Changes to a minibinder against a Klebsiella LuxR-type domain

The target is the LuxR-type helix-turn-helix domain of the monoamine regulon transcriptional regulator from Klebsiella aerogenes.

Target sequence: EDDLPAILTAKEREIVGMVREGASNKLIARQLDISLSTVKTHLRNIFAKTEVVNRTELVSRTWMPA

Starting binder sequence: SSEAAREILRLLEELLGRIEVIEKAMREGKSAAEVQRLMEEARRVLHEIIRLLKASRVSERIERRFRRVRNMLFSAVLDHEDAVAAQ

All structures and binding outcomes described here are computed predictions, not measurements.

Trial 1 makes the changes D79->T and E81->V in the binder's third helix. After them, the binder is predicted to hold the target far more loosely than the starting design does. D79 forms a salt bridge with target K40, while E81 lies against target R55 and hydrogen-bonds to its backbone. Threonine has no charge, and the valine side chain cannot hydrogen-bond. The variant cannot be placed reliably on the target, plausibly because both polar anchors are gone.

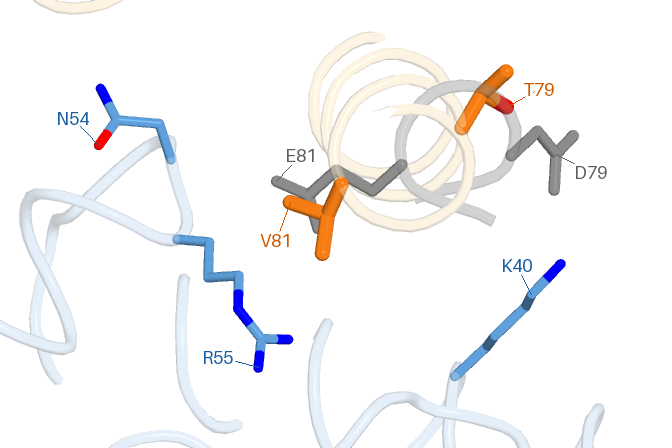
E81->V and D79->T near target K40, N54 and R55, with old side chains in gray, new ones in orange and target residues in blue. These views use one predicted model apiece and draw its polar contacts as dashes; the discussion ignores those that don't recur across predictions.

Trial 2 combines E20->R, K30->R and F74->A. With these in place, predicted binding is weaker than for the starting design. Binder positions 20 and 30 make no lasting contact before or after. The ring of F74, in the third helix, rests on target R44, F47, A48 and V53, whereas alanine reaches only R44. This lost nonpolar contact is the likely cost, even though binder L46 and R70 now settle against target V53 and A48, respectively.

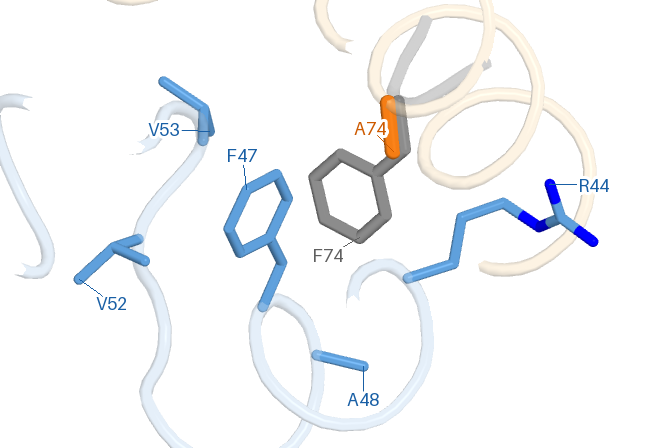
F74->A beside target R44, F47, A48 and V53.

Trial 3 introduces L46->F, E48->A and V69->I, and the prediction is a gain in binding. In the binder's second helix, L46 only grazes target V53, but the larger phenylalanine packs against it. Binder L73 also comes to rest on that valine, and binder D82 on target K40. Positions 48 and 69 of the binder stay out of steady contact. Better cover for the hydrophobic valine is a reasonable explanation, though no change is tested alone. All three are carried forward.

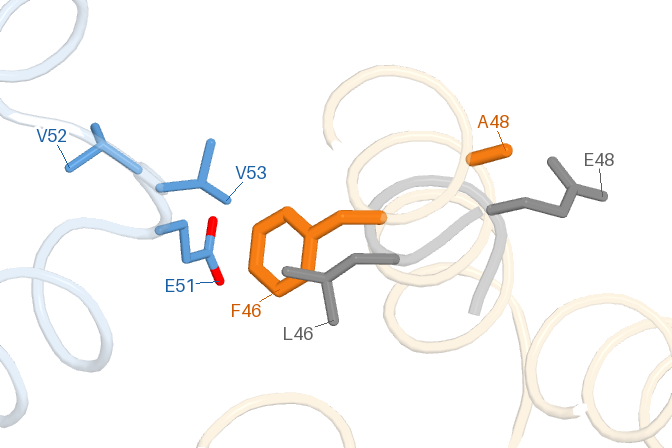
L46->F and E48->A, shown with target E51, V52 and V53.

Trial 4 makes R43->Y, L73->Q and E81->R. After these changes, the binder is expected to grip far more loosely than the best design so far. Binder R43, in the second helix, and L73, in the third, both lean on target V53, and the variant has no dependable bound pose. Glutamine brings a polar group to a nonpolar contact, and arginine at 81 puts a positive charge beside target R55. Either could hurt, as could the bulky tyrosine.

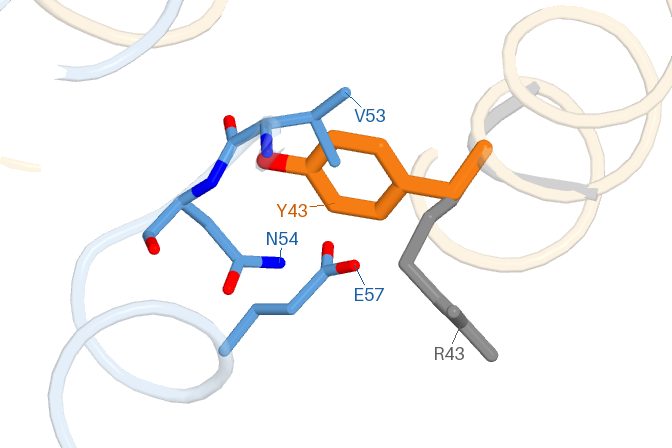
R43->Y, laid onto the earlier design's pose, near target V53, N54 and E57.

Trial 5 pairs E81->W with D82->G. With both in place, computed binding is far weaker than for the best design so far. Binder D82 hydrogen-bonds to target N25 and forms a salt bridge with target K40. Glycine has no side chain to do either and tends to destabilize helices, while tryptophan lacks the carboxylate that E81 offers to the backbone of target R55. No convincing complex emerges.

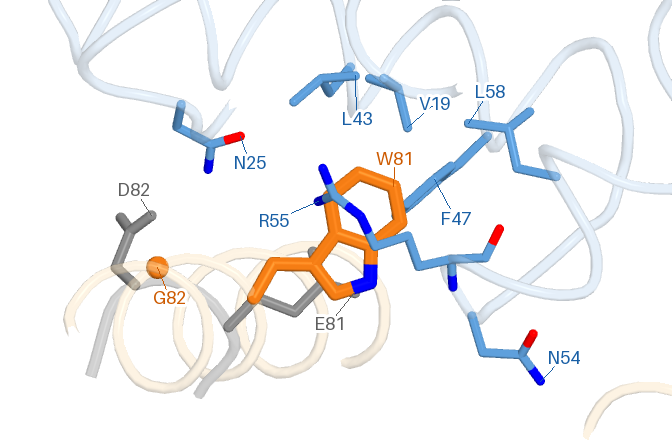
E81->W and D82->G among target N25, F47, N54 and R55.

Trial 6 brings R43->T, S75->R and D79->E, and the predicted result is a loss. Threonine keeps the contact of binder R43 with target V53. In the third helix, S75 brushes target R44, but arginine finds no steady partner. Glutamate at 79 retains the charge yet loses the salt bridge to target K40, and the hydrogen bond from binder D82 to target N25 also disappears. This polar patch may depend on side-chain length as well as charge, though the added arginine could also disturb it.

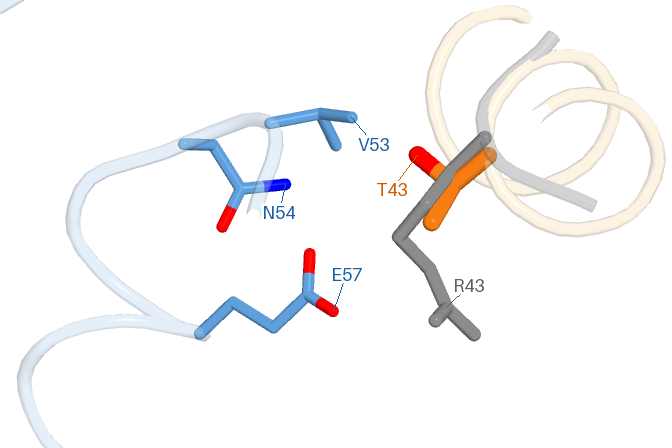
R43->T beside target V53, N54 and E57.

Trial 7 makes L73->F and L78->G in the third helix. Afterward, the modelled hold on the target is far looser than that of the best design so far. Binder L78 nestles among target K40, L43, R44 and F47, and glycine would leave that site empty. A ring at 73 might also crowd target V53. With no trustworthy pose for the variant, both ideas remain inferences.

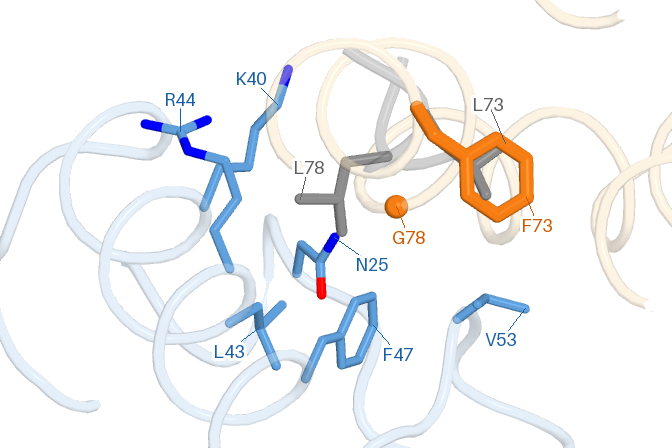
L78->G and L73->F, laid onto the earlier design's pose, with target K40, L43, F47 and V53.

Trial 8 places R43->I and F46->R in the second helix. With them, binding is predicted to be far weaker than for the best design so far. Both new side chains still lie against target V53, but binder L73 loses its contact there, and binder H47 loses a hydrogen bond to target E57. A charged arginine is probably a poor substitute for a ring over this nonpolar spot, even when the contact survives.

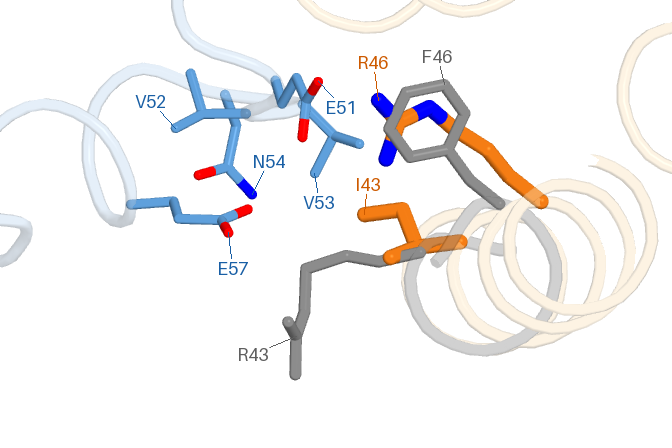
F46->R and R43->I near target E51, V53 and E57.

Trial 9 tests I8->V in the first helix and E41->K in the second. The computed outcome is a gain. Neither binder position touches the target steadily, before or after, so the contacts do not explain the result. Both changes are carried forward.

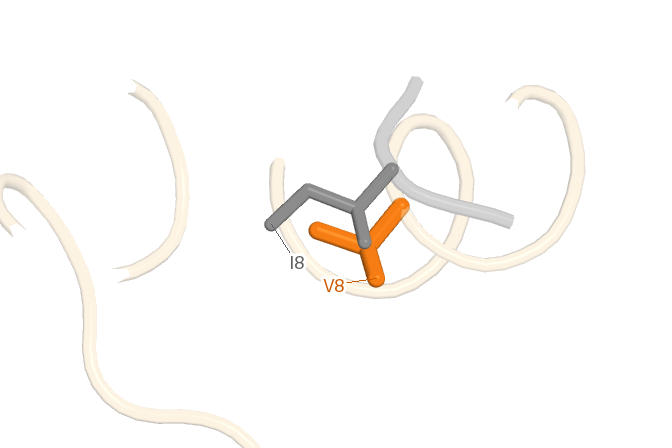
I8->V, with no target residue close enough to be drawn.

Trial 10 makes F46->Y, L78->E and E81->Q. After these, the binder is predicted to hold on far more loosely than the best design so far, and its position on the target becomes uncertain. Glutamate at 78 would push a charge toward hydrophobic target L43 and F47, a likely penalty. Tyrosine also adds a hydroxyl to the ring lying on target E51 and V53, and glutamine removes the negative charge beside target R55.

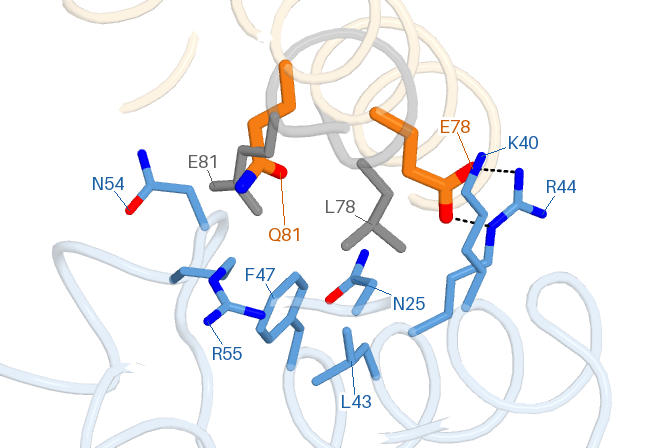
L78->E and E81->Q with target K40, L43, F47 and R55.

Trial 11 combines F46->S and L78->W. With this pair, expected binding is far weaker than for the best design so far. Serine gives up the ring's packing on target E51 and only skims V53. Tryptophan keeps the contact with target K40 but meets N25 and L36 in place of L43 and F47. Binder F74 shifts from target A48 and V53 toward K40 and L43, and binder D79 loses its salt bridge. The rearrangement suggests that tryptophan is too large for the leucine's site, although the missing ring at 46 may contribute.

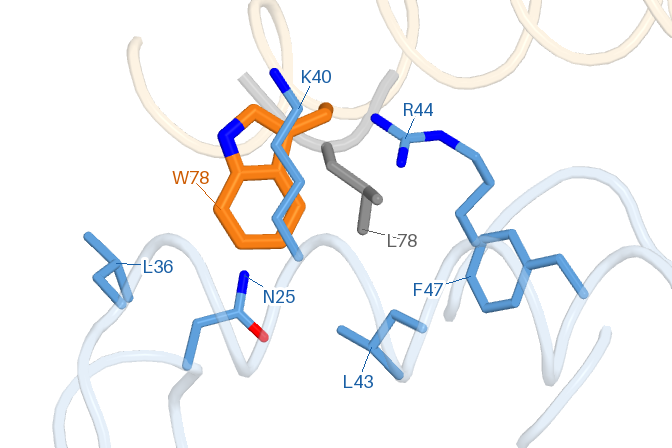
L78->W among target N25, L36, K40, L43 and F47.

Trial 12 joins F74->A with D79->P, and the prediction is a large loss. Alanine again removes the ring that spans target R44, F47, A48 and V53. Proline removes the partner of target K40 and may distort the third helix, since it cannot donate a backbone hydrogen bond. No reliable pose is found, so the new contacts are unknown.

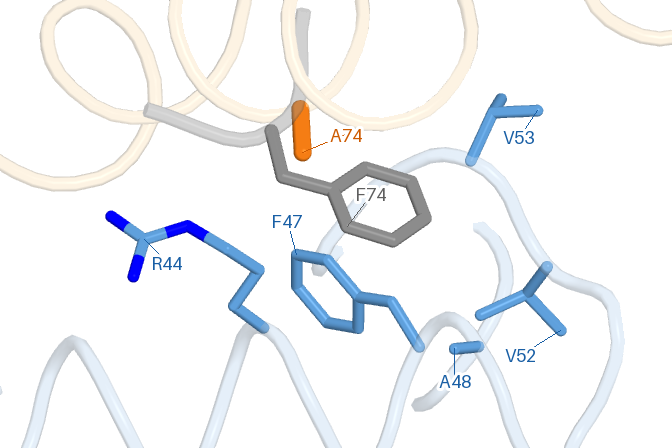
F74->A with target R44, F47, A48, V52 and V53.

Trial 13 makes V77->K and L78->M. After the two changes, the computed grip is far looser than that of the best design so far. Binder V77 sits against target N54, and L78 against target K40, L43 and F47, while the variant has no well-defined placement. Lysine may be too long and too positive this near target R55, and methionine, though hydrophobic, lacks leucine's branched shape. Their effects cannot be separated.

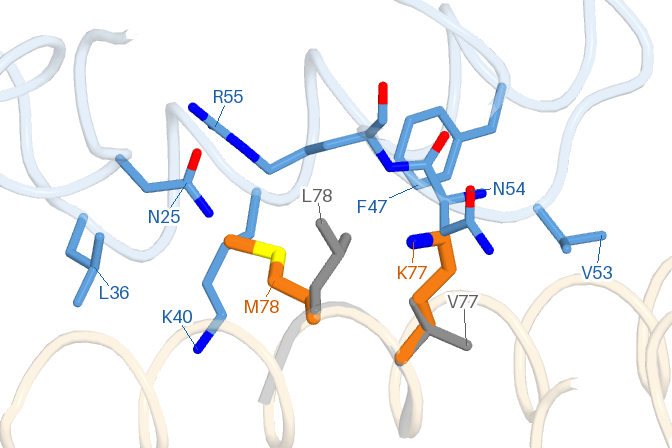
L78->M and V77->K, laid onto the earlier design's pose, near target K40, F47, N54 and R55.

Trial 14 tests R70->K and E81->D. With these in place, modelled binding is weaker than for the best design so far. Lysine loses the glancing contact of binder R70 with target A48. Aspartate, one carbon shorter than glutamate, only brushes target N25 and R55 and no longer bonds to the R55 backbone. Binder D82 also loses its hydrogen bond to target N25. Both changes preserve charge, so reach appears to matter at position 81.

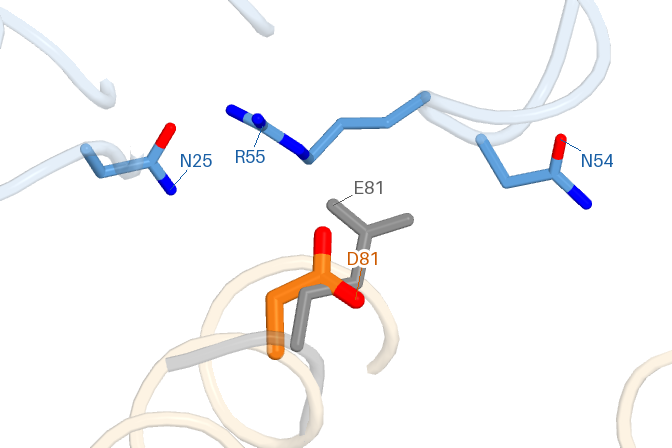
E81->D beside target N25, N54 and R55.

Trial 15 introduces I19->T and K54->H, and the predicted outcome is a gain. Binder position 19, in the first helix, has no lasting target contact in either form. In the second helix, histidine replaces the salt bridge from binder K54 to target E51 with a hydrogen bond. Binder F46 extends its packing to target V52, while binder L73 eases away from target V53. The more compact histidine may let the helix sit better against this target loop, though its effect is not isolated. Both changes are carried forward.

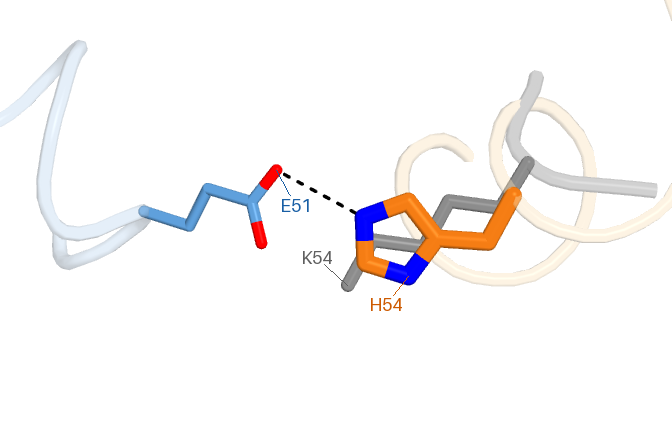
K54->H beside target E51.

Trial 16 makes R70->M and F74->D. After them, the binder is expected to hold the target far more loosely than the best design so far. Binder R70 only grazes target A48, so the likelier cause is the small, charged aspartate, which replaces a ring lying on the largely nonpolar surface around target F47, A48 and V53. The variant yields no credible bound arrangement.

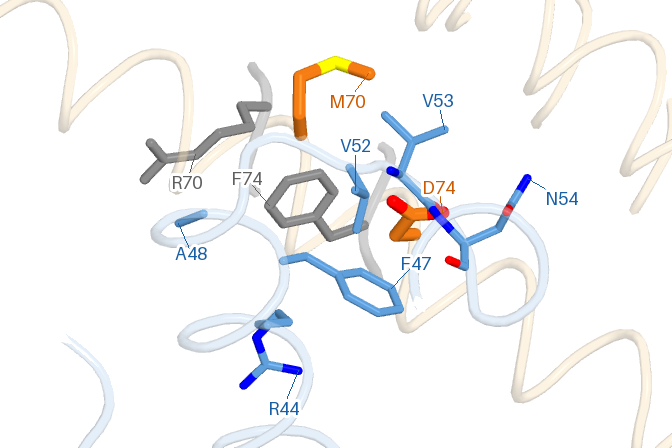
F74->D and R70->M, laid onto the earlier design's pose, with target R44, F47, A48 and V53.

Trial 17 pairs L73->N with V77->S. With both present, predicted binding is far weaker than for the best design so far. Asparagine, like the leucine before it, just reaches target V53. Serine trades valine's packing on target N54 for faint contact with V53 and N54. Binder E81 gains a salt bridge with target R55, but binder D82 loses its hydrogen bond to target N25. The new ion pair apparently cannot offset that loss and the thinner nonpolar packing.

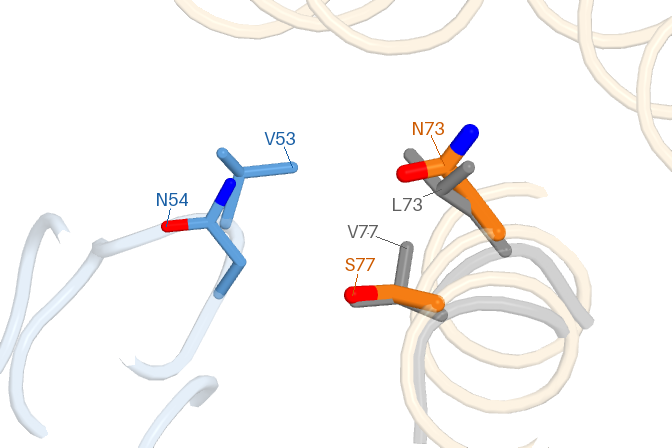
V77->S and L73->N near target V53 and N54.

The best design overall comes from trial 15. It carries I8->V, I19->T, E41->K, L46->F, E48->A, K54->H and V69->I, has a confidently modelled interface, and is predicted to bind far better than the starting design.

Final binder sequence: SSEAAREVLRLLEELLGRTEVIEKAMREGKSAAEVQRLMEKARRVFHAIIRLLHASRVSERIERRFRRIRNMLFSAVLDHEDAVAAQ

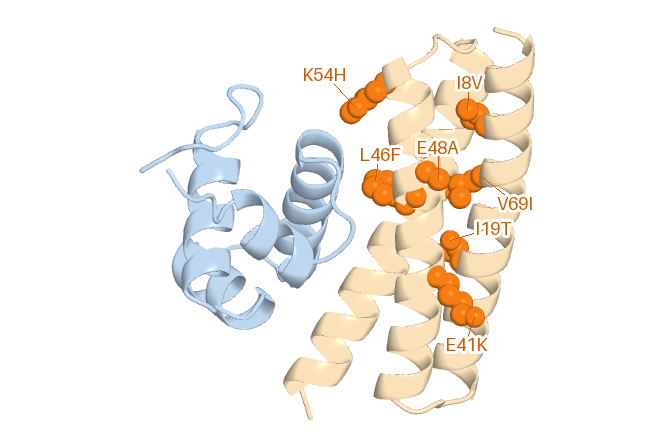
The whole final complex, with the target in pale blue, the binder in pale orange and side chains that differ from the start as orange spheres.

The predictions favor a binder with a hydrophobic center on its third helix: aromatic F74 over target R44, F47, A48 and V53, leucine at 78 against target K40, L43 and F47, and compact V77 on target N54. Beside this center they favor acids of particular lengths, with D79 and D82 pairing with target K40, D82 also bonding to target N25, and the longer E81 reaching the backbone of target R55. Every trial that alters one of these six binder positions fares worse, although always with more than one change present.

On the second helix, the predictions favor phenylalanine at 46 across the target loop from E51 to V53, with binder I50 and H54 meeting target E51, and binder R43 and H47 engaging target E57. They argue against shrinking the hydrophobic anchors or making them polar or charged, enlarging position 78, removing or resizing the acids, and putting glycine or proline into the binding stretch of the third helix.